A protein surface that mixes acidic, basic and aromatic side chains with exposed backbone poses an awkward chemical problem. Its polar groups are comfortable in water, and a binder that covers them has to offer something at least as good. The surface here runs across strands and loops of a LytTR family transcriptional regulator from Butyrivibrio sp., and the binder is a nanobody.

The target sequence: MITFPFVGGERGIEPENIIYVQTDRRLNVFHVSEGEKEVQYRLYKKLDEIEGTLLPYGFVRCHRSYLINLRYVAKVSNYLLTLKTGEAFTIPRARYKWVKEQYVSWKNVDDTHSVLSGEWSGFE

The starting nanobody: EVQLVESGGGLVQPGGSLRLSCTTSTSLSSSRRDGWYRQAPGKQRELVASINSNGFKIYADSMKGRFTISRDNARNTVFLEMNNLTTEDTAVYYCNALIRVGIDIFEQYWGQGTQVTVSS

Nobody has measured binding here, so every structure and outcome is a computed prediction. Residues are numbered sequentially along each chain, without an antibody numbering scheme. Each mutant makes one change to the template, the best design so far. The first template is the starting nanobody, which the model cannot place on the target with confidence.

## Arg33 to Gln

The binder's Arg33, in the CDR1 loop, has no reliable contacts to begin with. What is the predicted binding outcome of changing it to Gln?

A reduction. The mutant also lacks a dependable placement, so contacts cannot explain the drop. Arg33 stays.

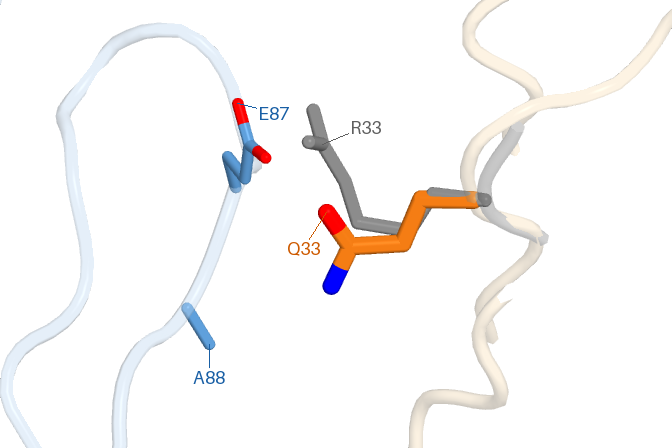
Arg33 to Gln near the target's Glu87 and Ala88, with the old binder laid onto the new pose; in close-ups the old side chain is gray, the new one orange and target residues blue. Each close-up shows one of several predicted models, with close polar atoms joined by dashes; the discussion ignores those that don't recur across predictions.

## Glu107 to Gln

The binder's Glu107, in CDR3, likewise has no established partners. How should a change to Gln affect target engagement?

Engagement is probably stronger, and a defined pose emerges. Gln107 hydrogen bonds to the backbone of the target's Glu36 and rests against Glu36 and Lys37. Replacing a negative charge with an amide plausibly removes repulsion while adding a hydrogen bond donor. This mutant becomes the template.

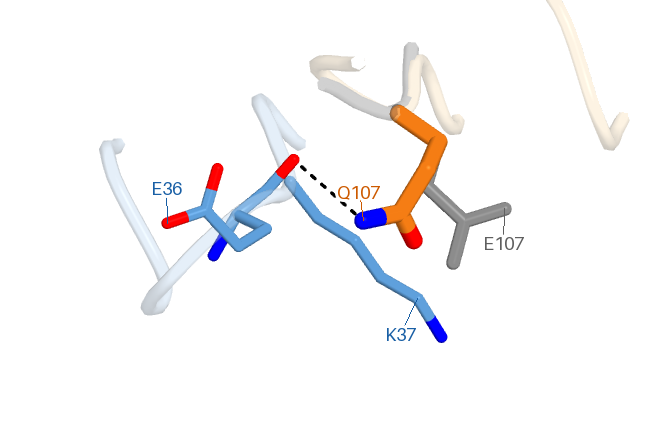
Glu107 to Gln, with the target's Glu36 and Lys37.

## Arg33 to Leu

The binder's Arg33 now forms salt bridges with the target's Glu38 and Glu87, hydrogen bonds to the Thr85 backbone, and touches Thr85 and Gly86. What happens to binding with Leu here?

It likely stays put. Leu33 lies against the target's Gly86 and Glu87, while the binder's Arg32 picks up a salt bridge to Glu38, which may compensate. The template keeps Arg33.

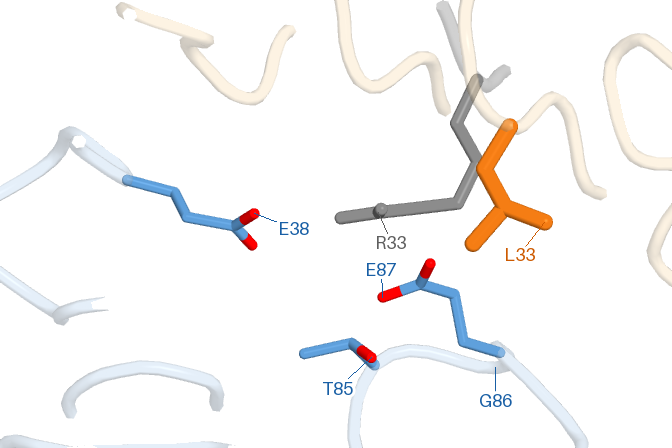
Arg33 to Leu, with the target's Glu38, Thr85, Gly86 and Glu87.

## Ser50 to Asn

In CDR2, the binder's Ser50 sits against the target's Gly86 and hydrogen bonds to its backbone. Is the Asn mutant a stronger binder?

No, it is predicted to bind about as well. Asn50 only grazes the target's Lys84 and Thr85, but the binder's Leu47 gains contact with the target's Phe123. The serine's hydrogen bond appears dispensable here. Ser50 is retained.

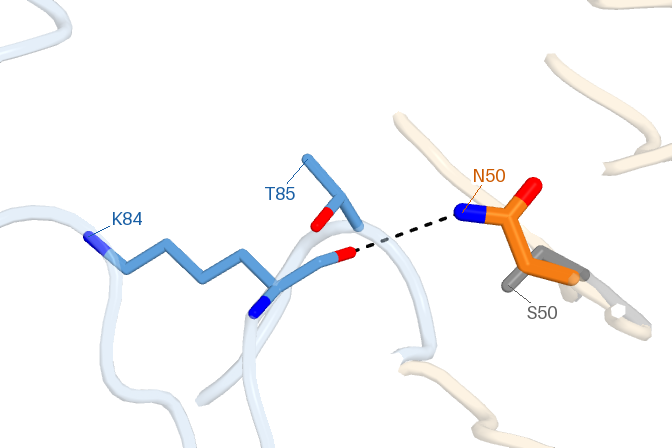
Ser50 to Asn near the target's Lys84 and Thr85, with the old binder laid onto the new pose.

## Asp104 to Gly

The binder's Asp104, in CDR3, touches the target's Gln40, pairs with it backbone to backbone, and forms a salt bridge with Arg42. Does binding go down after a change to Gly?

Yes, predicted binding falls sharply, and the model loses its hold on the pose. Glycine removes the side chain and loosens the backbone, which could disrupt the pairing. The change is dropped.

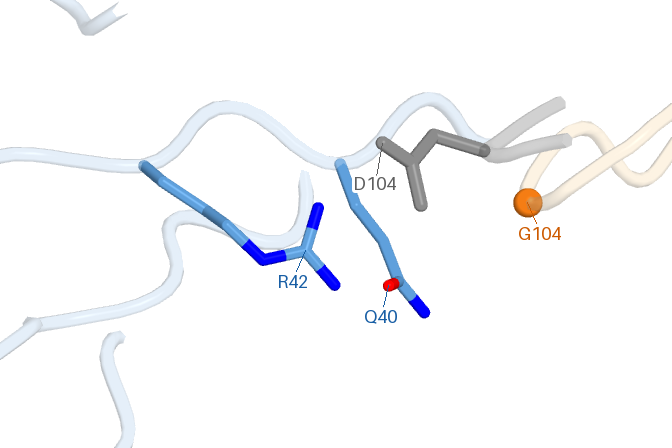
Asp104 to Gly near the target's Gln40 and Arg42, with the mutant laid onto the earlier design's pose.

## Asp104 to Gln

Gln offers a longer, neutral side chain in place of the binder's Asp104, which holds the target's Gln40 and Arg42. What is the computed outcome?

No meaningful shift. Gln104 keeps the backbone hydrogen bond and close contact with the target's Gln40 but loses the salt bridge, suggesting that the charge pair contributes little. The template is unchanged.

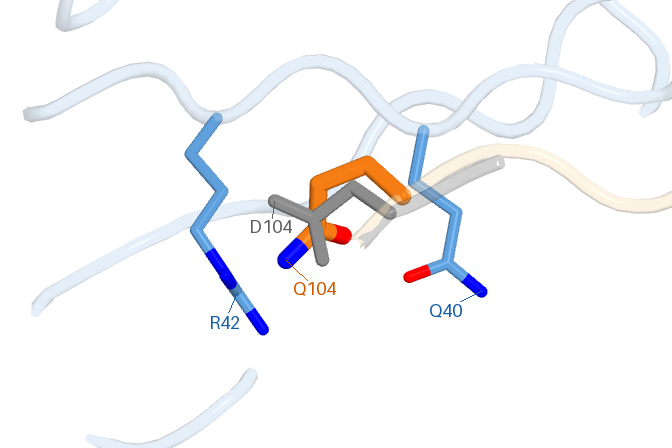
Asp104 to Gln, with the target's Gln40 and Arg42.

## Gln107 to Tyr

The binder's Gln107 lies against the target's Glu36 and Lys37, hydrogen bonding to the Glu36 backbone. What should Tyr do to engagement?

It is probably much weaker, with no trustworthy pose remaining. A rigid ring may be unable to fit where the slender amide meets the target backbone. Gln107 stays.

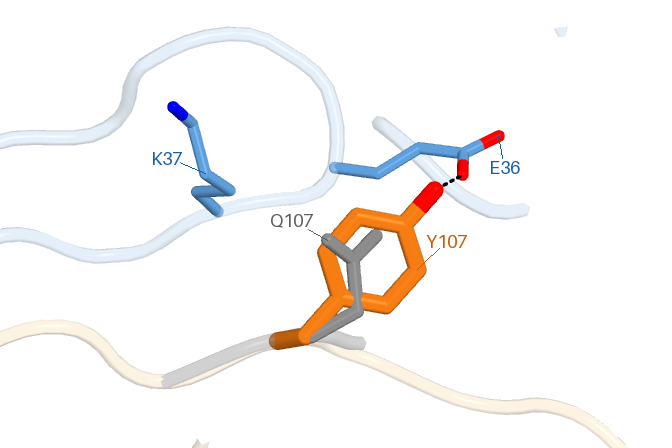
Gln107 to Tyr, with the target's Glu36 and Lys37.

## Phe106 to Leu

The binder's Phe106, also in CDR3, shares a backbone hydrogen bond with the target's Glu38 and leans on Gln40. What happens to binding in the Leu mutant?

It likely goes down, and the placement becomes uncertain. Leucine is hydrophobic too, but may lack the broad, flat face needed to cover the target's Gln40 or brace the loop. Phe106 is kept.

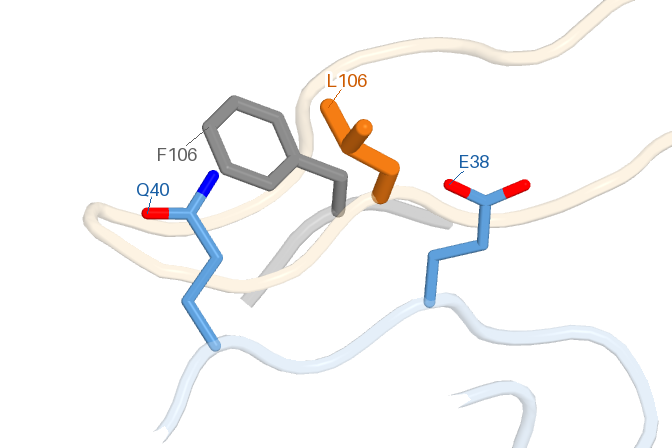
Phe106 to Leu, with the target's Glu38 and Gln40.

## Asp104 to Thr

Thr is short, neutral and branched. Does putting it in place of the binder's Asp104, beside the target's Gln40 and Arg42, make a stronger binder?

No, modelled binding is about the same. Like glutamine, Thr104 preserves the contacts with the target's Gln40 and gives up the salt bridge. This supports the idea that backbone pairing matters more than charge here. Asp104 remains.

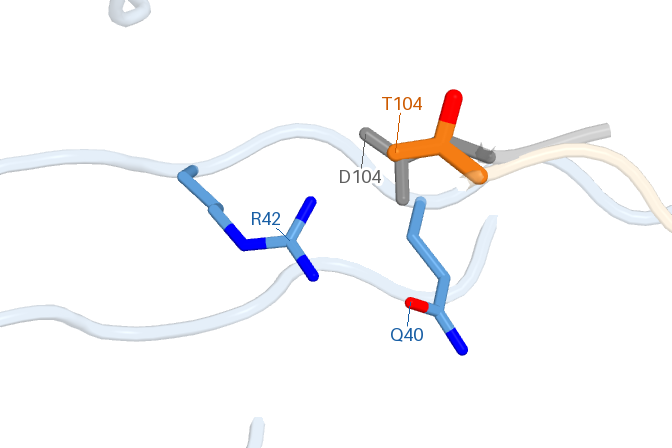
Asp104 to Thr, with the target's Gln40 and Arg42.

## Asp104 to Tyr

Here an aromatic ring replaces the binder's Asp104, the partner of the target's Gln40 and Arg42. Does binding fall?

No, it is predicted to rise. Tyr104 keeps the backbone pairing with the target's Gln40, lies against both Gln40 and Arg42, and hydrogen bonds to Arg42. Aromatic rings associate well with arginine, and this added surface likely supplies what Gln and Thr do not. Tyr104 joins the template.

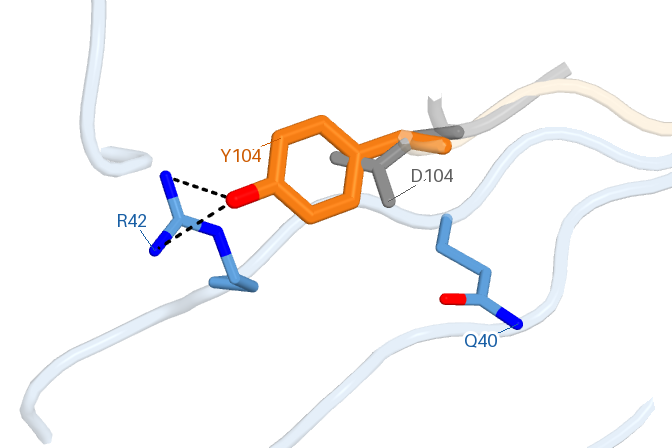
Asp104 to Tyr, with the target's Gln40 and Arg42.

## Arg32 to Lys

The binder's Arg32, in CDR1, hydrogen bonds to the target's Tyr20 and forms a salt bridge with Glu87. What is the predicted outcome of changing it to Lys?

No real shift. Lys32 gives up the target's Tyr20 but forms salt bridges with Glu38 and Glu87, so either long, positive side chain seems to serve. The template keeps Arg32.

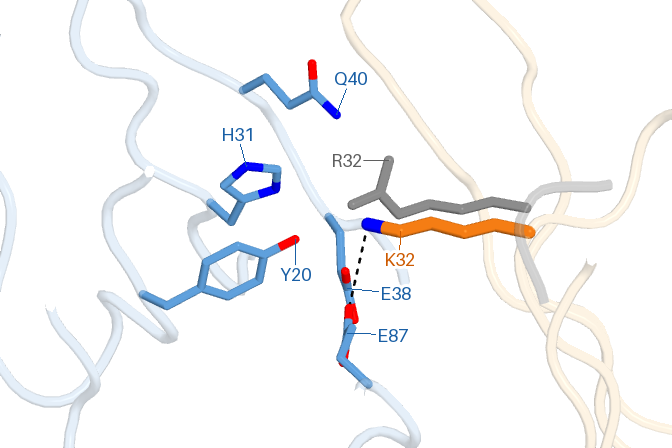
Arg32 to Lys, with the target's Tyr20, His31, Glu38, Gln40 and Glu87.

## Phe106 to Trp

The binder's Phe106 pairs with the backbone of the target's Glu38 and covers Gln40. How should Trp affect engagement?

There is probably no change. Trp106 keeps both interactions, although the pose shifts and the binder's Phe56 leaves the target's Leu80. Taken with the leucine result, this suggests that an aromatic face helps but extra size does not. Phe106 stays.

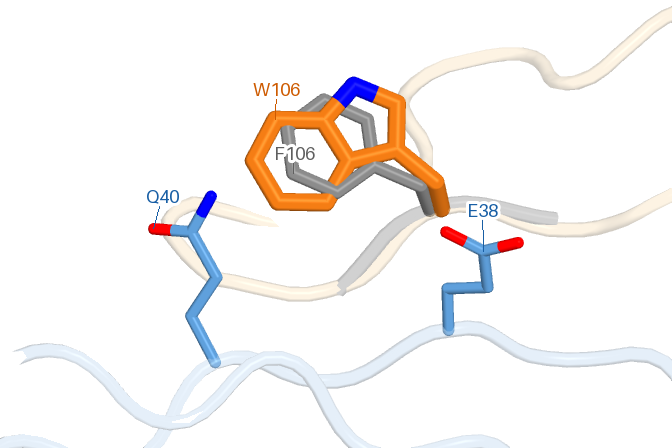
Phe106 to Trp, with the target's Glu38 and Gln40.

## Gln107 to Glu

In this template, the binder's Gln107 touches the target's Glu36 and hydrogen bonds to its backbone and to Lys37. What happens to binding if the original Glu returns?

It likely goes down. Glu107 merely rests against the target's Lys37, and the binder's Gln108 also stops nestling against Glu36. A carboxylate cannot donate a hydrogen bond and may be repelled by that glutamate. Gln107 is retained.

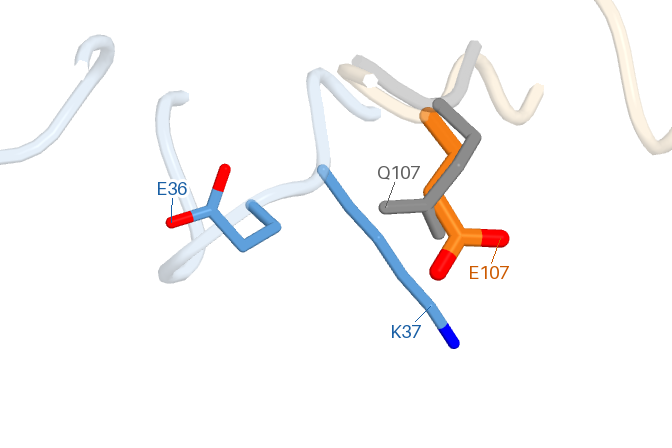
Gln107 to Glu, with the target's Glu36 and Lys37.

## Gln108 to Arg

The binder's Gln108, in CDR3, contacts the target's Glu36 and pairs with its backbone. Is the Arg mutant a stronger binder?

Yes, it is predicted to be stronger. Arg108 keeps those interactions, adds a salt bridge to the target's Glu38 and reaches Phe123. The binder's framework Tyr37 also gains a hydrogen bond to the target's Lys84 backbone, though its Phe56 loses contacts. Length and positive charge likely suit this acidic patch. Arg108 is carried forward.

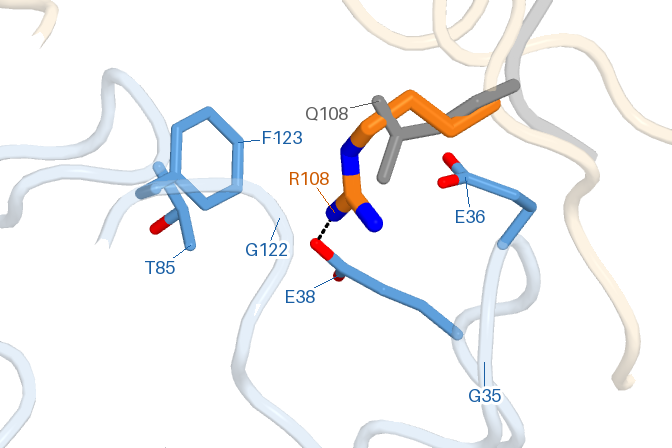
Gln108 to Arg, with the target's Gly35, Glu36, Glu38, Thr85, Gly122 and Phe123.

## Leu98 to Tyr

Near the start of CDR3, the binder's Leu98 rests against the target's Glu38. Does a change to Tyr lower binding?

Yes, predicted binding drops steeply. Tyr98 still touches the target's Glu38, but the binder's Arg108 loses Glu38 and Phe123, and its Phe106 loses Gln40. The stiff ring may crowd its neighbors out of position, and a new salt bridge from the binder's Arg32 to Glu38 does not make up for it. The change is discarded.

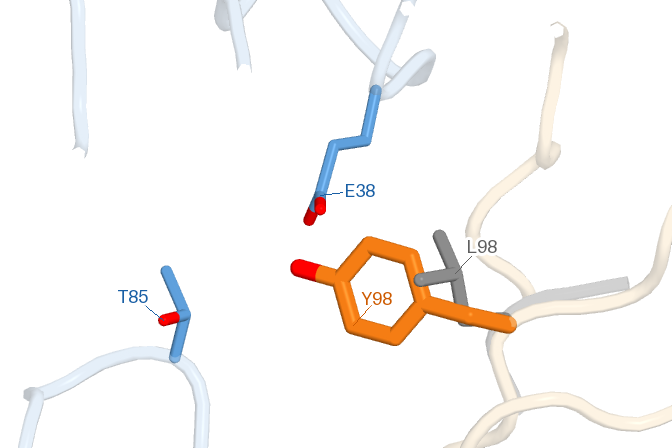
Leu98 to Tyr, with the target's Glu38 and Thr85.

## Ser50 to Gly

The binder's Ser50 still touches the target's Gly86 and hydrogen bonds to its backbone. What is the computed outcome of trimming it to Gly?

A large reduction. Gly50 makes no lasting contact, and the binder's Tyr37, Leu47 and Ile58 lose their links to the target's Lys84, Gly86 and Glu87, respectively. Since Asn is tolerated without the hydrogen bond, the likelier cause is a cavity or a looser backbone. Ser50 stays.

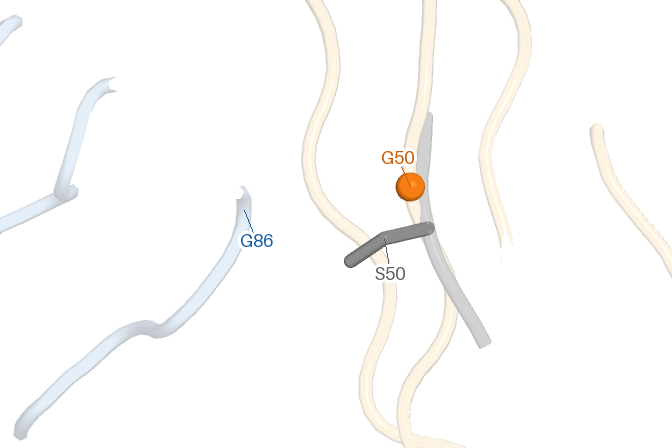
Ser50 to Gly, with the target's Gly86.

## Leu98 to Arg

The binder's Leu98 offers only a nonpolar surface to the target's Glu38. How should Arg affect engagement?

It is probably stronger. Arg98 forms a salt bridge with the target's Glu38, hydrogen bonds to the Thr85 backbone and lies against Trp120. The binder's Arg33 gives up its salt bridges and moves its hydrogen bond to the target's Gly86, while framework residues Tyr37 and Gln44 gain contacts with the target's tail. Unlike tyrosine, arginine can flex and complement the acid, which may explain the difference. Arg98 enters the template.

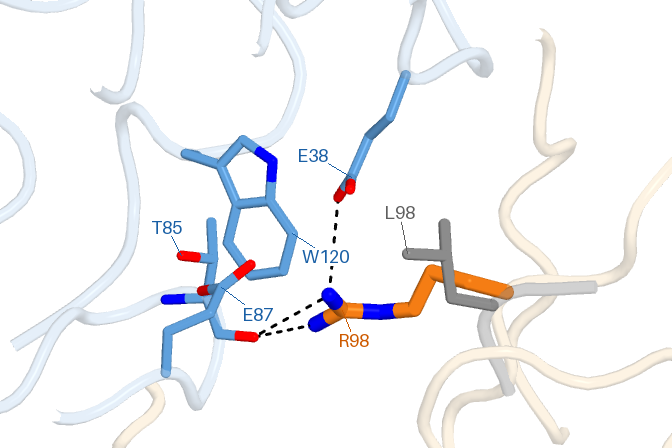
Leu98 to Arg, with the target's Glu38, Thr85, Glu87 and Trp120.

## Arg32 to Asn

The binder's Arg32 now shows just its hydrogen bond to the target's Tyr20. What happens to binding in the Asn mutant?

It likely goes down a long way. Asn32 finds no consistent partner, and the binder's Arg98 and Gln107 lose hydrogen bonds to the target backbone, though some other contacts form. Lysine does without the Tyr20 bond, so lost reach or positive charge is the more plausible cause. Arg32 is kept.

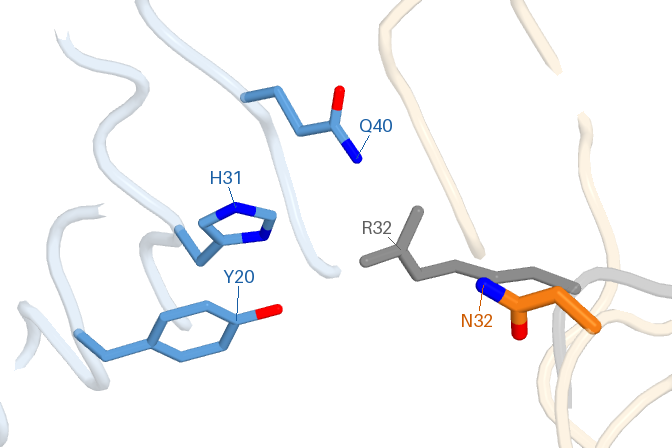
Arg32 to Asn, with the target's Tyr20, His31 and Gln40.

## What this target wants

The best design combines Leu98 to Arg, Asp104 to Tyr, Glu107 to Gln and Gln108 to Arg. It is predicted to bind far better than the start, with a confidently modelled interface.

Its sequence: EVQLVESGGGLVQPGGSLRLSCTTSTSLSSSRRDGWYRQAPGKQRELVASINSNGFKIYADSMKGRFTISRDNARNTVFLEMNNLTTEDTAVYYCNARIRVGIYIFQRYWGQGTQVTVSS

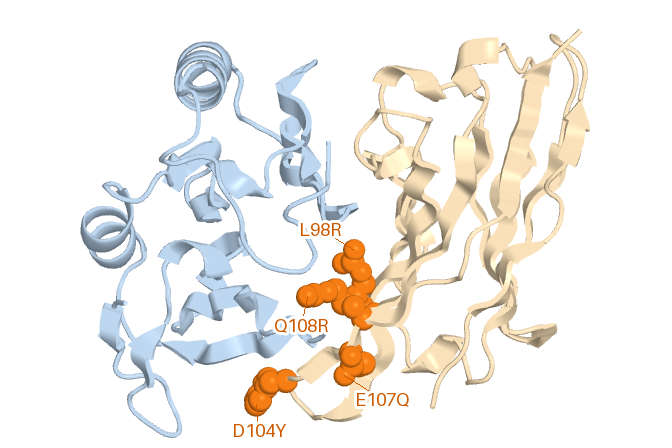
The final complex, with the target pale blue, the binder pale orange, and side chains that differ from the start as orange spheres.

The predictions favor a CDR3 that runs alongside the target's Glu36 to Gln40 stretch, pairing backbones through binder positions 104, 106 and 108. They prefer tyrosine at 104 to meet the target's Arg42, an aromatic ring at 106, and glutamine at 107. Arginine suits both 98 and 108, which converge on the target's Glu38 and Trp120, with Arg108 also reaching Glu119.

Outside CDR3, the predictions favor a long, positive side chain at binder position 32 and serine or asparagine at 50, while 33 can accept leucine. The binder's framework residues Tyr37, Gln44, Arg45 and Trp110 hold the target's tail from Glu119 to Glu124, although no mutant tests them.

The predictions argue against glycine at binder positions 50 and 104, tyrosine at 98 and 107, glutamate at 107, leucine at 106, asparagine at 32 and, in the starting design at least, glutamine at 33. Above all, they favor preserving the backbone pairing and meeting the target's glutamates with flexible, positive side chains.